The target is Enhancer of rudimentary homolog.

Target sequence: MSHTILLVQPTKRPEGRTYTDYESVNGCMEGVCKLYEEHWKRMNPNSPSITYNISQLCDFIDDVADLSCFVYQADTQTYQPYNKDWIKEKIDMLLC

Starting nanobody, numbered sequentially along the chain: QVQLQESGGGLVQAGGSLRLSCAASGQISSSFDMGWFRQAPGKEREFVALIDASGRSTYYADSVQGRFTISRDNAETTVYLQMNSLKPEDTAVYYCAAIDKYASSGGELNLYWGQGTQVTVSS

The predicted pose of the binder on its target:
């Protein structure tokens, strides 16, 4: 279990910057997917179901002003921050 | 060379207060997110508090919520931790951290740690 803190800034406006924690990396990655699903629902309010592919999710991540996570590393007993490219890679692994 | 220097640690009785400071220099930019972590003897290093570059967004571990306050002075690139209502379980070495959000490859961001300052809370 790697405690993970997700840092999200949806736009260049710092007022929207938030932190959320998760019990695991996978939990955090599911959280990122849910952020996109909420965005998708807002953009497609008349659709009865959510349908998207990994490319659409990655585009969303690229458009977010700041997205990073801070992952506990048990073997070094410290936290390591990771960027959008790492997050996209982990989500791809999770969905595959 | 030291880029983050903590100060303000010491011995205090339970219920007391301390204010930690962390002065940044060199490669540490005012645009970095900053925070405090702590490590008690025989325990893993744990998150305490985070603050964004603007100073408006903060986040605290449940164990310190309501007792500790993180703040920063953007002009000086200095971050503070006001610790109130201290308990013996707050005894630890407290580390300042800075996160460079501009990593170029490999997915890892640059992370800077201070040397730590000892806080001891006696019962």
């Amino acid at each position: 279990m790697s405690h993970t803190i997700l840092l999200v800034q949806p736009t260049k406006r710092p007022e929207g910057r938030t932190y959320t924690d998760y019990e695991s990396v996978n939990g955090c990655m599911e959280g990122v997917c849910k952020l996109y699903e909420e965005h998708w629902k807002r953009m497609n309010p008349n659709s009865p179901s959510i349908t998207y592919n990994i490319s659409q999710l990655c585009d969303f991540i690229d458009d977010v002003a700041d997205l990073s996570c801070f992952v506990y590393q048990a073997d070094t007993q410290t936290y390591q921050p990771y960027n959008k490219d790492w997050i996209k890679e982990k989500i791809d692994m999770l969905l595959c | 060379q030291v880029q983050l220097q903590e100060s303000g640690g010491g011995l205090v009785q339970a219920g007391g207060s301390l204010r930690l400071s962390c002065a940044a220099s060199g490669q540490i930019s005012s645009s970095f997110d900053m925070g405090w972590f702590r490590q008690a003897p025989g325990k893993e290093r744990e998150f305490v508090a985070l603050i964004d570059a603007s100073g408006r967004s903060t986040y605290y571990a449940d164990s310190v919520q309501g007792r500790f306050t993180i703040s920063r002075d953007n002009a000086e690139t200095t971050v503070y931790l006001q610790m109130n209502s201290l308990k013996p379980e707050d005894t630890a070495v407290y580390y300042c951290a800075a996160i460079d959000k501009y990593a170029s490859s490999g997915g890892e961001l640059n992370l800077y740690w201070g040397q730590g300052t000892q806080v001891t809370v006696s019962s």

Every structure and binding effect described here is computed, not measured.

The first mutant carries Y59H, in the binder's CDR2, where the tyrosine rests against target Y19 and D21 and hydrogen-bonds to D21. It is expected to be a much stronger binder than the starting design and becomes the current lead. Histidine keeps the same contacts, and binder F47 now reaches target H3. The contacts hardly explain so large a gain, though a smaller polar ring may fit more comfortably beside the aspartate.

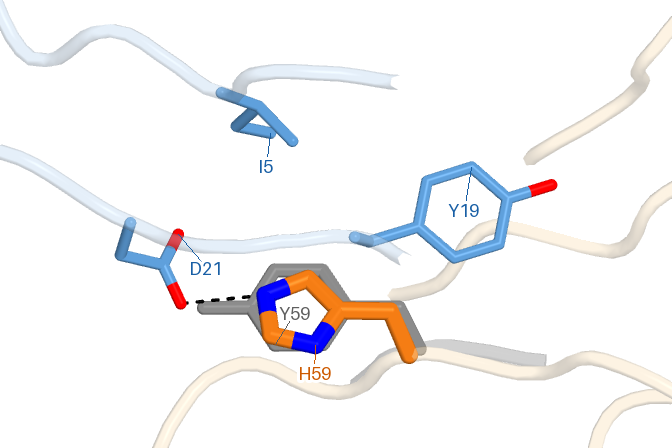
Y59H, with the old side chain in gray, the new one in orange, and target I5, Y19 and D21 in blue. Each close-up shows one of several predicted models, with close polar atoms joined by dashes; the description keeps to bonds found in a majority of the models.

R56P, made on top of Y59H, replaces a CDR2 arginine that lies against target E15 and forms a salt bridge with it. The mutant comes out far behind the current lead in the prediction. It cannot be placed reliably on the target, so its contacts are unknown. Proline removes the positive charge and restricts the backbone, and either could be responsible.

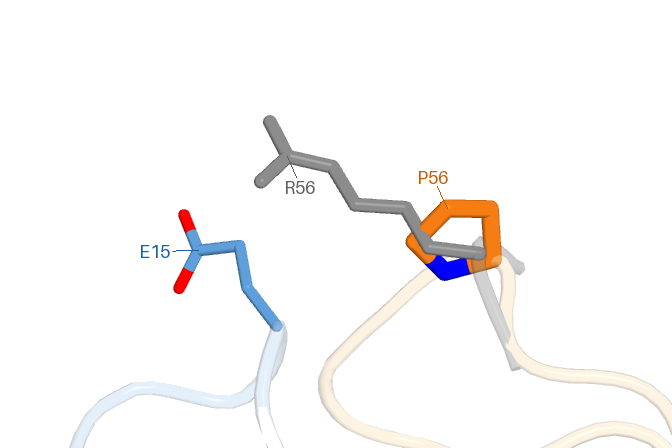
R56P near target E15, with the mutant laid onto the earlier design's pose.

In CDR3, S104N changes a serine that hydrogen-bonds to target N83. This mutation is expected to hurt and is not kept. The asparagine only grazes N83, which suggests that a longer side chain, although still polar, cannot reproduce the geometry of the serine's bond.

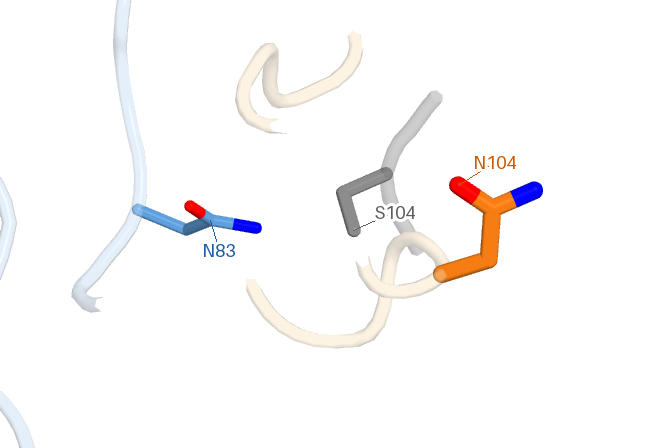
S104N beside target N83.

L111S alters a CDR3 leucine that sits against target F70 and P81. The mutant scores above the current lead and takes its place, so Y59H+L111S is carried forward. Serine keeps the contact with P81 and gives up F70. Elsewhere, binder W113 meets target F70, binder D33 meets target L7, and binder Q39 hydrogen-bonds to target Q77. Removing bulk here may let other parts of the nanobody settle closer.

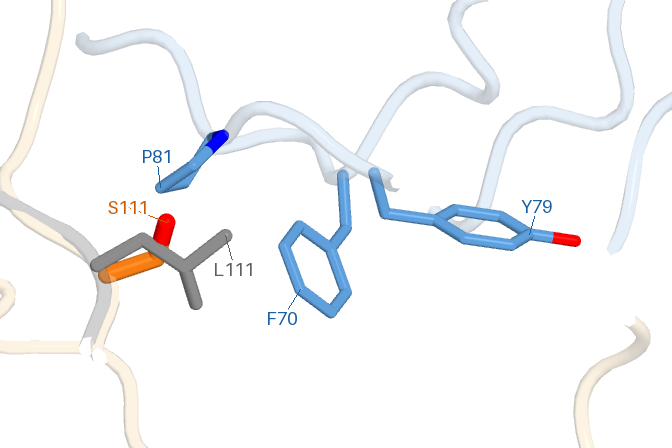
L111S with target F70, Y79 and P81.

K101Y replaces a CDR3 lysine whose positive charge lies near that of target R17. The prediction puts the mutant about level with the current lead, and the lysine stays. Tyrosine contacts target L7 and S68 and hydrogen-bonds to R17, but binder D33, S104 and E108 lose their respective interactions with target L7, N83 and Q80. The local gains seem to be offset by these losses.

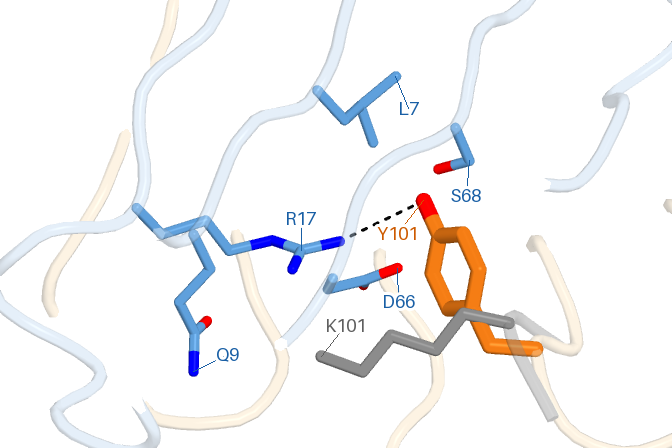
K101Y among target L7, Q9, R17, D66 and S68.

D33T changes a CDR1 aspartate that touches target L7, forms a salt bridge with R17 and hydrogen-bonds to Y19. The result is expected to be a much weaker binder. Threonine makes only glancing contact with those residues, probably because it has neither the charge nor the reach of the carboxylate. A salt bridge gained between binder K101 and target D66 does not make up the difference.

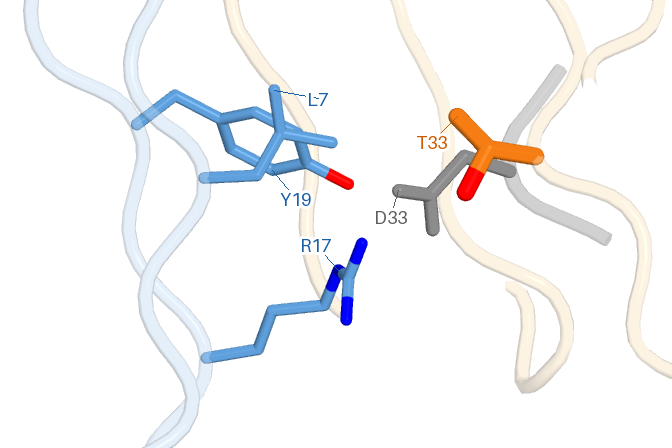
D33T with target L7, R17 and Y19.

D33M puts methionine in place of the same aspartate, facing target L7, R17 and Y19. This mutant scores below the current lead. Methionine lies against target L7, Y19 and F70 but cannot pair with the arginine. Binder D52 takes up a salt bridge to R17 while losing its backbone hydrogen bond to Y19, among other rearrangements. Nonpolar contact may partly replace what aspartate supplies, which would explain a smaller penalty than with threonine.

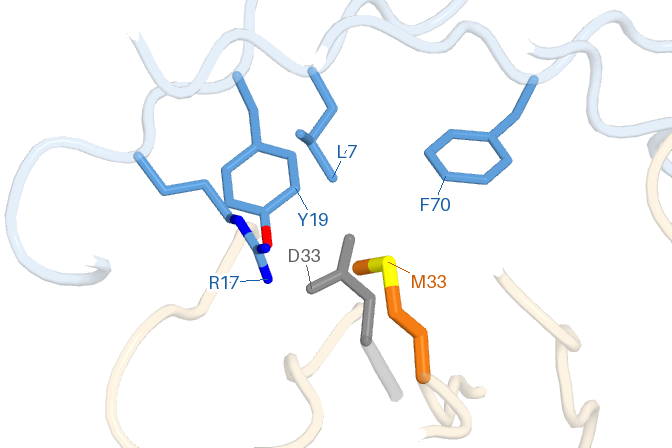
D33M with target L7, R17, Y19 and F70.

Back in CDR2, H59F replaces the histidine that touches target Y19 and hydrogen-bonds to D21. The mutation is expected to hurt badly. Phenylalanine touches target I5, Y19, T20 and D21, yet its side chain offers no hydrogen bond. Binder D33, S54 and S104 also lose interactions with target L7, P14 and N83, respectively. A likely cost is covering a charged aspartate without giving it a polar partner.

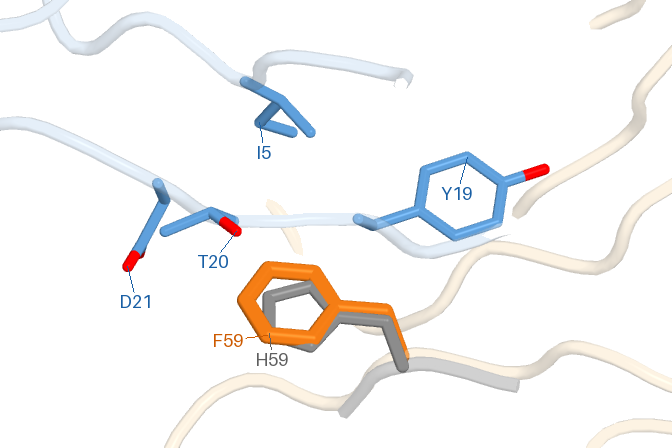
H59F against target I5, Y19, T20 and D21.

H59M exchanges that histidine, with its contacts to target Y19 and D21, for a flexible side chain. It comes out far behind in the prediction. Methionine rests on target Y19, T20 and D21 without the hydrogen bond, and the same losses appear elsewhere as with phenylalanine. Since flexibility does not rescue a nonpolar residue, and the larger tyrosine also trails histidine, the site seems to favor polarity and compactness together.

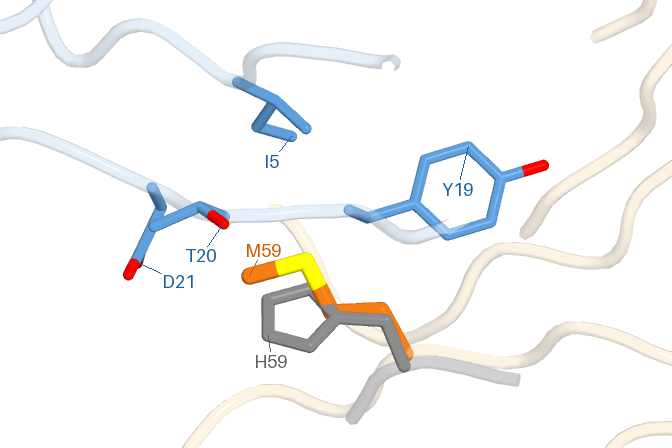
H59M against target I5, Y19, T20 and D21.

D33Y introduces an aromatic ring where the CDR1 aspartate pairs with target R17 and contacts L7 and Y19. The mutant is expected to be a weaker binder than the current lead. Tyrosine lies against target L7, Y19 and F70 and hydrogen-bonds to R17, but the nanobody shifts on the target. Binder L50 trades target I5 for F70, and binder D52 again swaps its backbone bond to Y19 for a salt bridge to R17. A bulky neutral group is apparently an imperfect substitute for the small charged one.

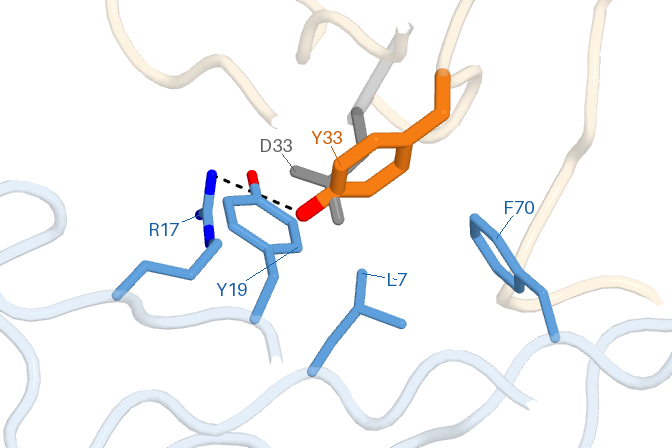
D33Y with target L7, R17, Y19 and F70.

S111V changes the CDR3 serine that touches target P81. It scores about the same as the current lead, so serine is retained. Valine keeps P81 and recovers the contact with target F70 that leucine had. This suggests that the benefit of L111S comes from smaller size more than from the serine hydroxyl.

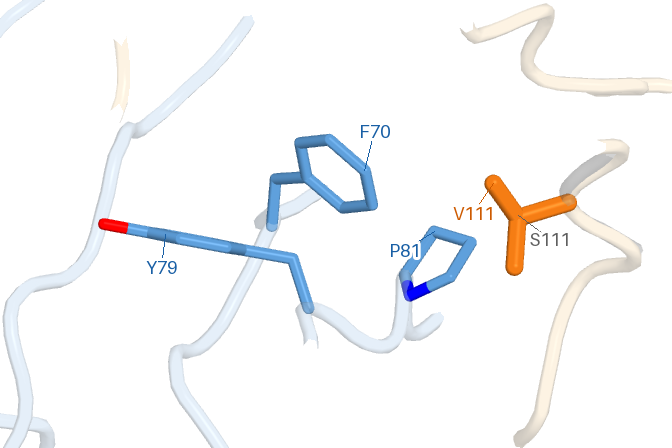
S111V with target F70, Y79 and P81.

D52E lengthens a CDR2 aspartate that lies against target R17 and has a backbone hydrogen bond with Y19. The mutation is expected to hurt greatly. No dependable model of the complex emerges, so there are no new contacts to interpret. Because the charge is unchanged, one possibility is that the loop cannot accommodate the extra methylene group.

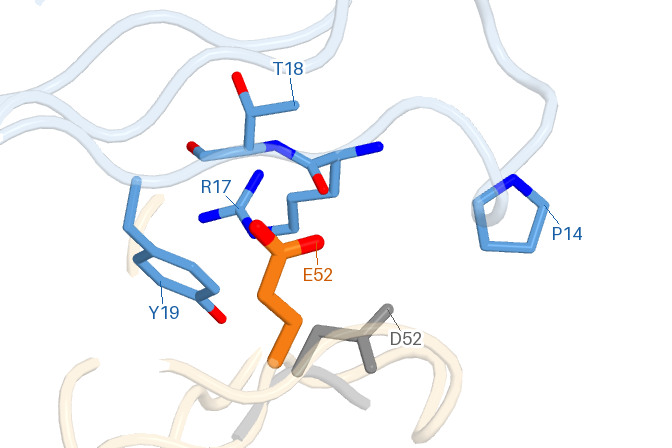
D52E near target P14, R17, T18 and Y19, with the mutant laid onto the earlier design's pose.

S104Y places a ring at the CDR3 position where serine hydrogen-bonds to target N83. In the prediction, this mutant comes out behind. Tyrosine finds no lasting contact with the target. As with asparagine, the likely problem is that the polar group sits too far from the backbone to do the serine's job.

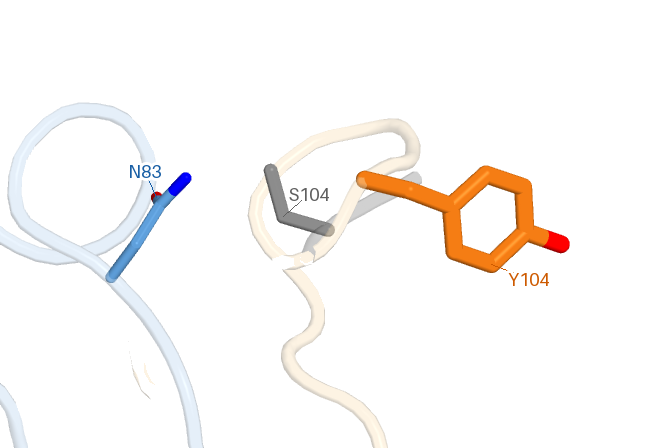
S104Y beside target N83.

I51L swaps a CDR2 isoleucine, which only brushes target Y19, for its isomer. The mutant scores far below the current lead. Leucine is just as marginal at Y19. Binder D33 loses target L7, while binder D52 and K101 gain salt bridges to target R17 and D66. These contacts do not account for the drop, although the different branching might alter how CDR2 is supported.

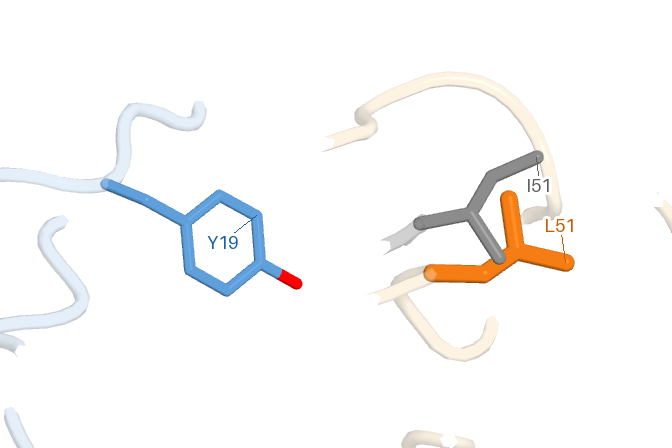
I51L near target Y19.

S54Y enlarges a CDR2 serine that sits against target P14. The resulting nanobody is expected to be a weaker binder. Tyrosine touches the same proline and picks up no further partner, so the contacts leave the penalty unexplained.

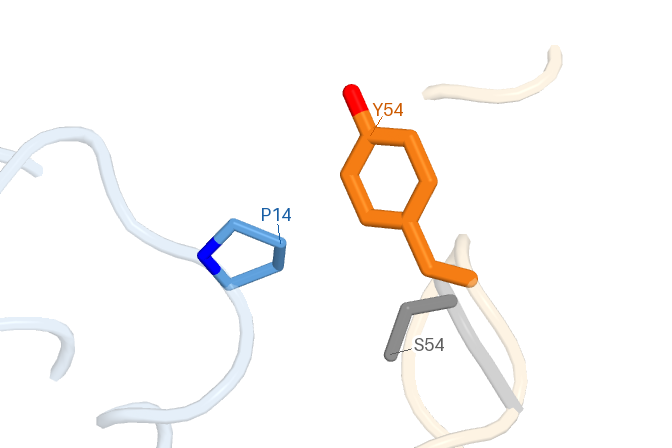
S54Y beside target P14.

E108P replaces a CDR3 glutamate that lies along target Q80 and Y82. The prediction places this mutant far behind the current lead. Proline makes no consistent contact, the nanobody shifts, and binder D33, S54 and S104 lose interactions with target L7, P14 and N83, respectively. In the current lead, the flanking binder residues G107 and L109 form backbone hydrogen bonds with the target, so proline may distort a stretch that needs a precise shape.

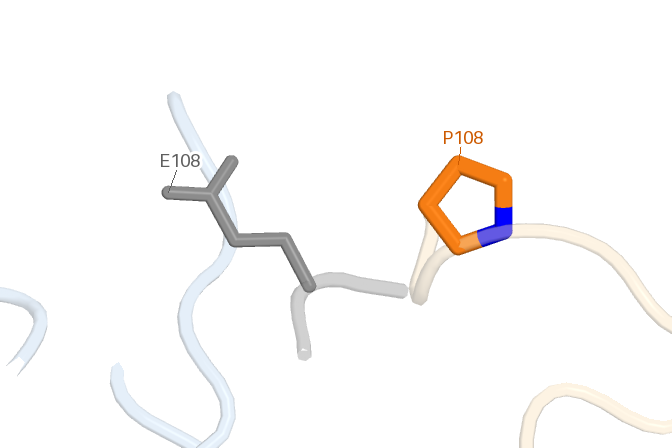
E108P, with the old binder laid onto the new pose and no target residue close enough to draw.

S111R puts a long, charged side chain where the CDR3 serine touches target P81. It is expected to hurt severely. Arginine keeps P81 and adds a hydrogen bond to target Q80, but binder D33 loses its contact with target L7 and its bond to Y19, and binder Q39 loses its bond to target Q77. This fits the idea that bulk at position 111 keeps the rest of the interface from settling.

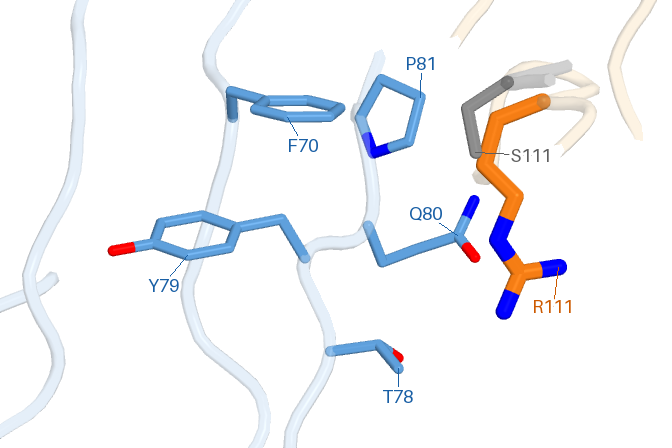
S111R among target F70, T78, Y79, Q80 and P81.

The best design overall is Y59H+L111S, which has a confidently modelled interface and is expected to be a much stronger binder than the starting nanobody.

Final sequence: QVQLQESGGGLVQAGGSLRLSCAASGQISSSFDMGWFRQAPGKEREFVALIDASGRSTHYADSVQGRFTISRDNAETTVYLQMNSLKPEDTAVYYCAAIDKYASSGGELNSYWGQGTQVTVSS

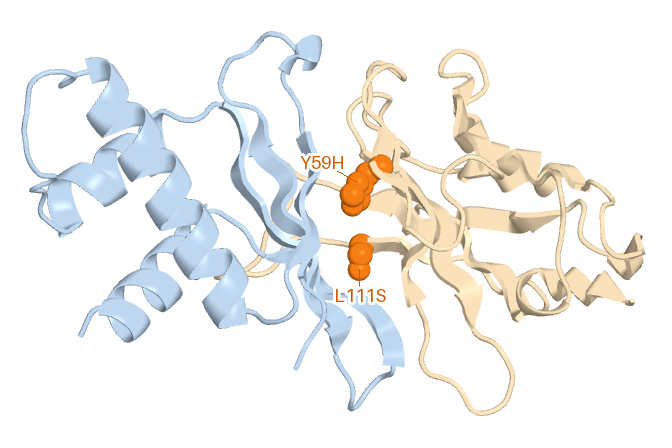
The whole final complex, with the target in pale blue, the binder in pale orange, and the side chains changed by Y59H+L111S as orange spheres.

The predictions favor a binder that meets target R17, Y19 and D21 with compact polar side chains. That means aspartate at binder position 33 to pair with R17 and bond to Y19, aspartate at 52 against R17, and histidine at 59 to bond to D21. In the same CDR2 loop, I51, S54 and R56 are each preferred to the one alternative tried.

Along target Q80 to N83, the models favor a CDR3 that keeps the backbone hydrogen bonds of binder G107 and L109, with E108 between them, serine at 104, and a small residue such as serine or valine at 111. Binder F37, F47, L50, I99 and W113 supply nonpolar contact over target I5, F70, Y79 and P81, although no mutant tests those positions.

The predictions argue against nonpolar residues at binder position 59, loss of the charge at 33, longer side chains at 52, 54 and 104, bulk at 111, and proline at 56 or 108. Extra contacts at a mutated residue are a poor guide by themselves, because on this target they often come with losses elsewhere in the modelled interface.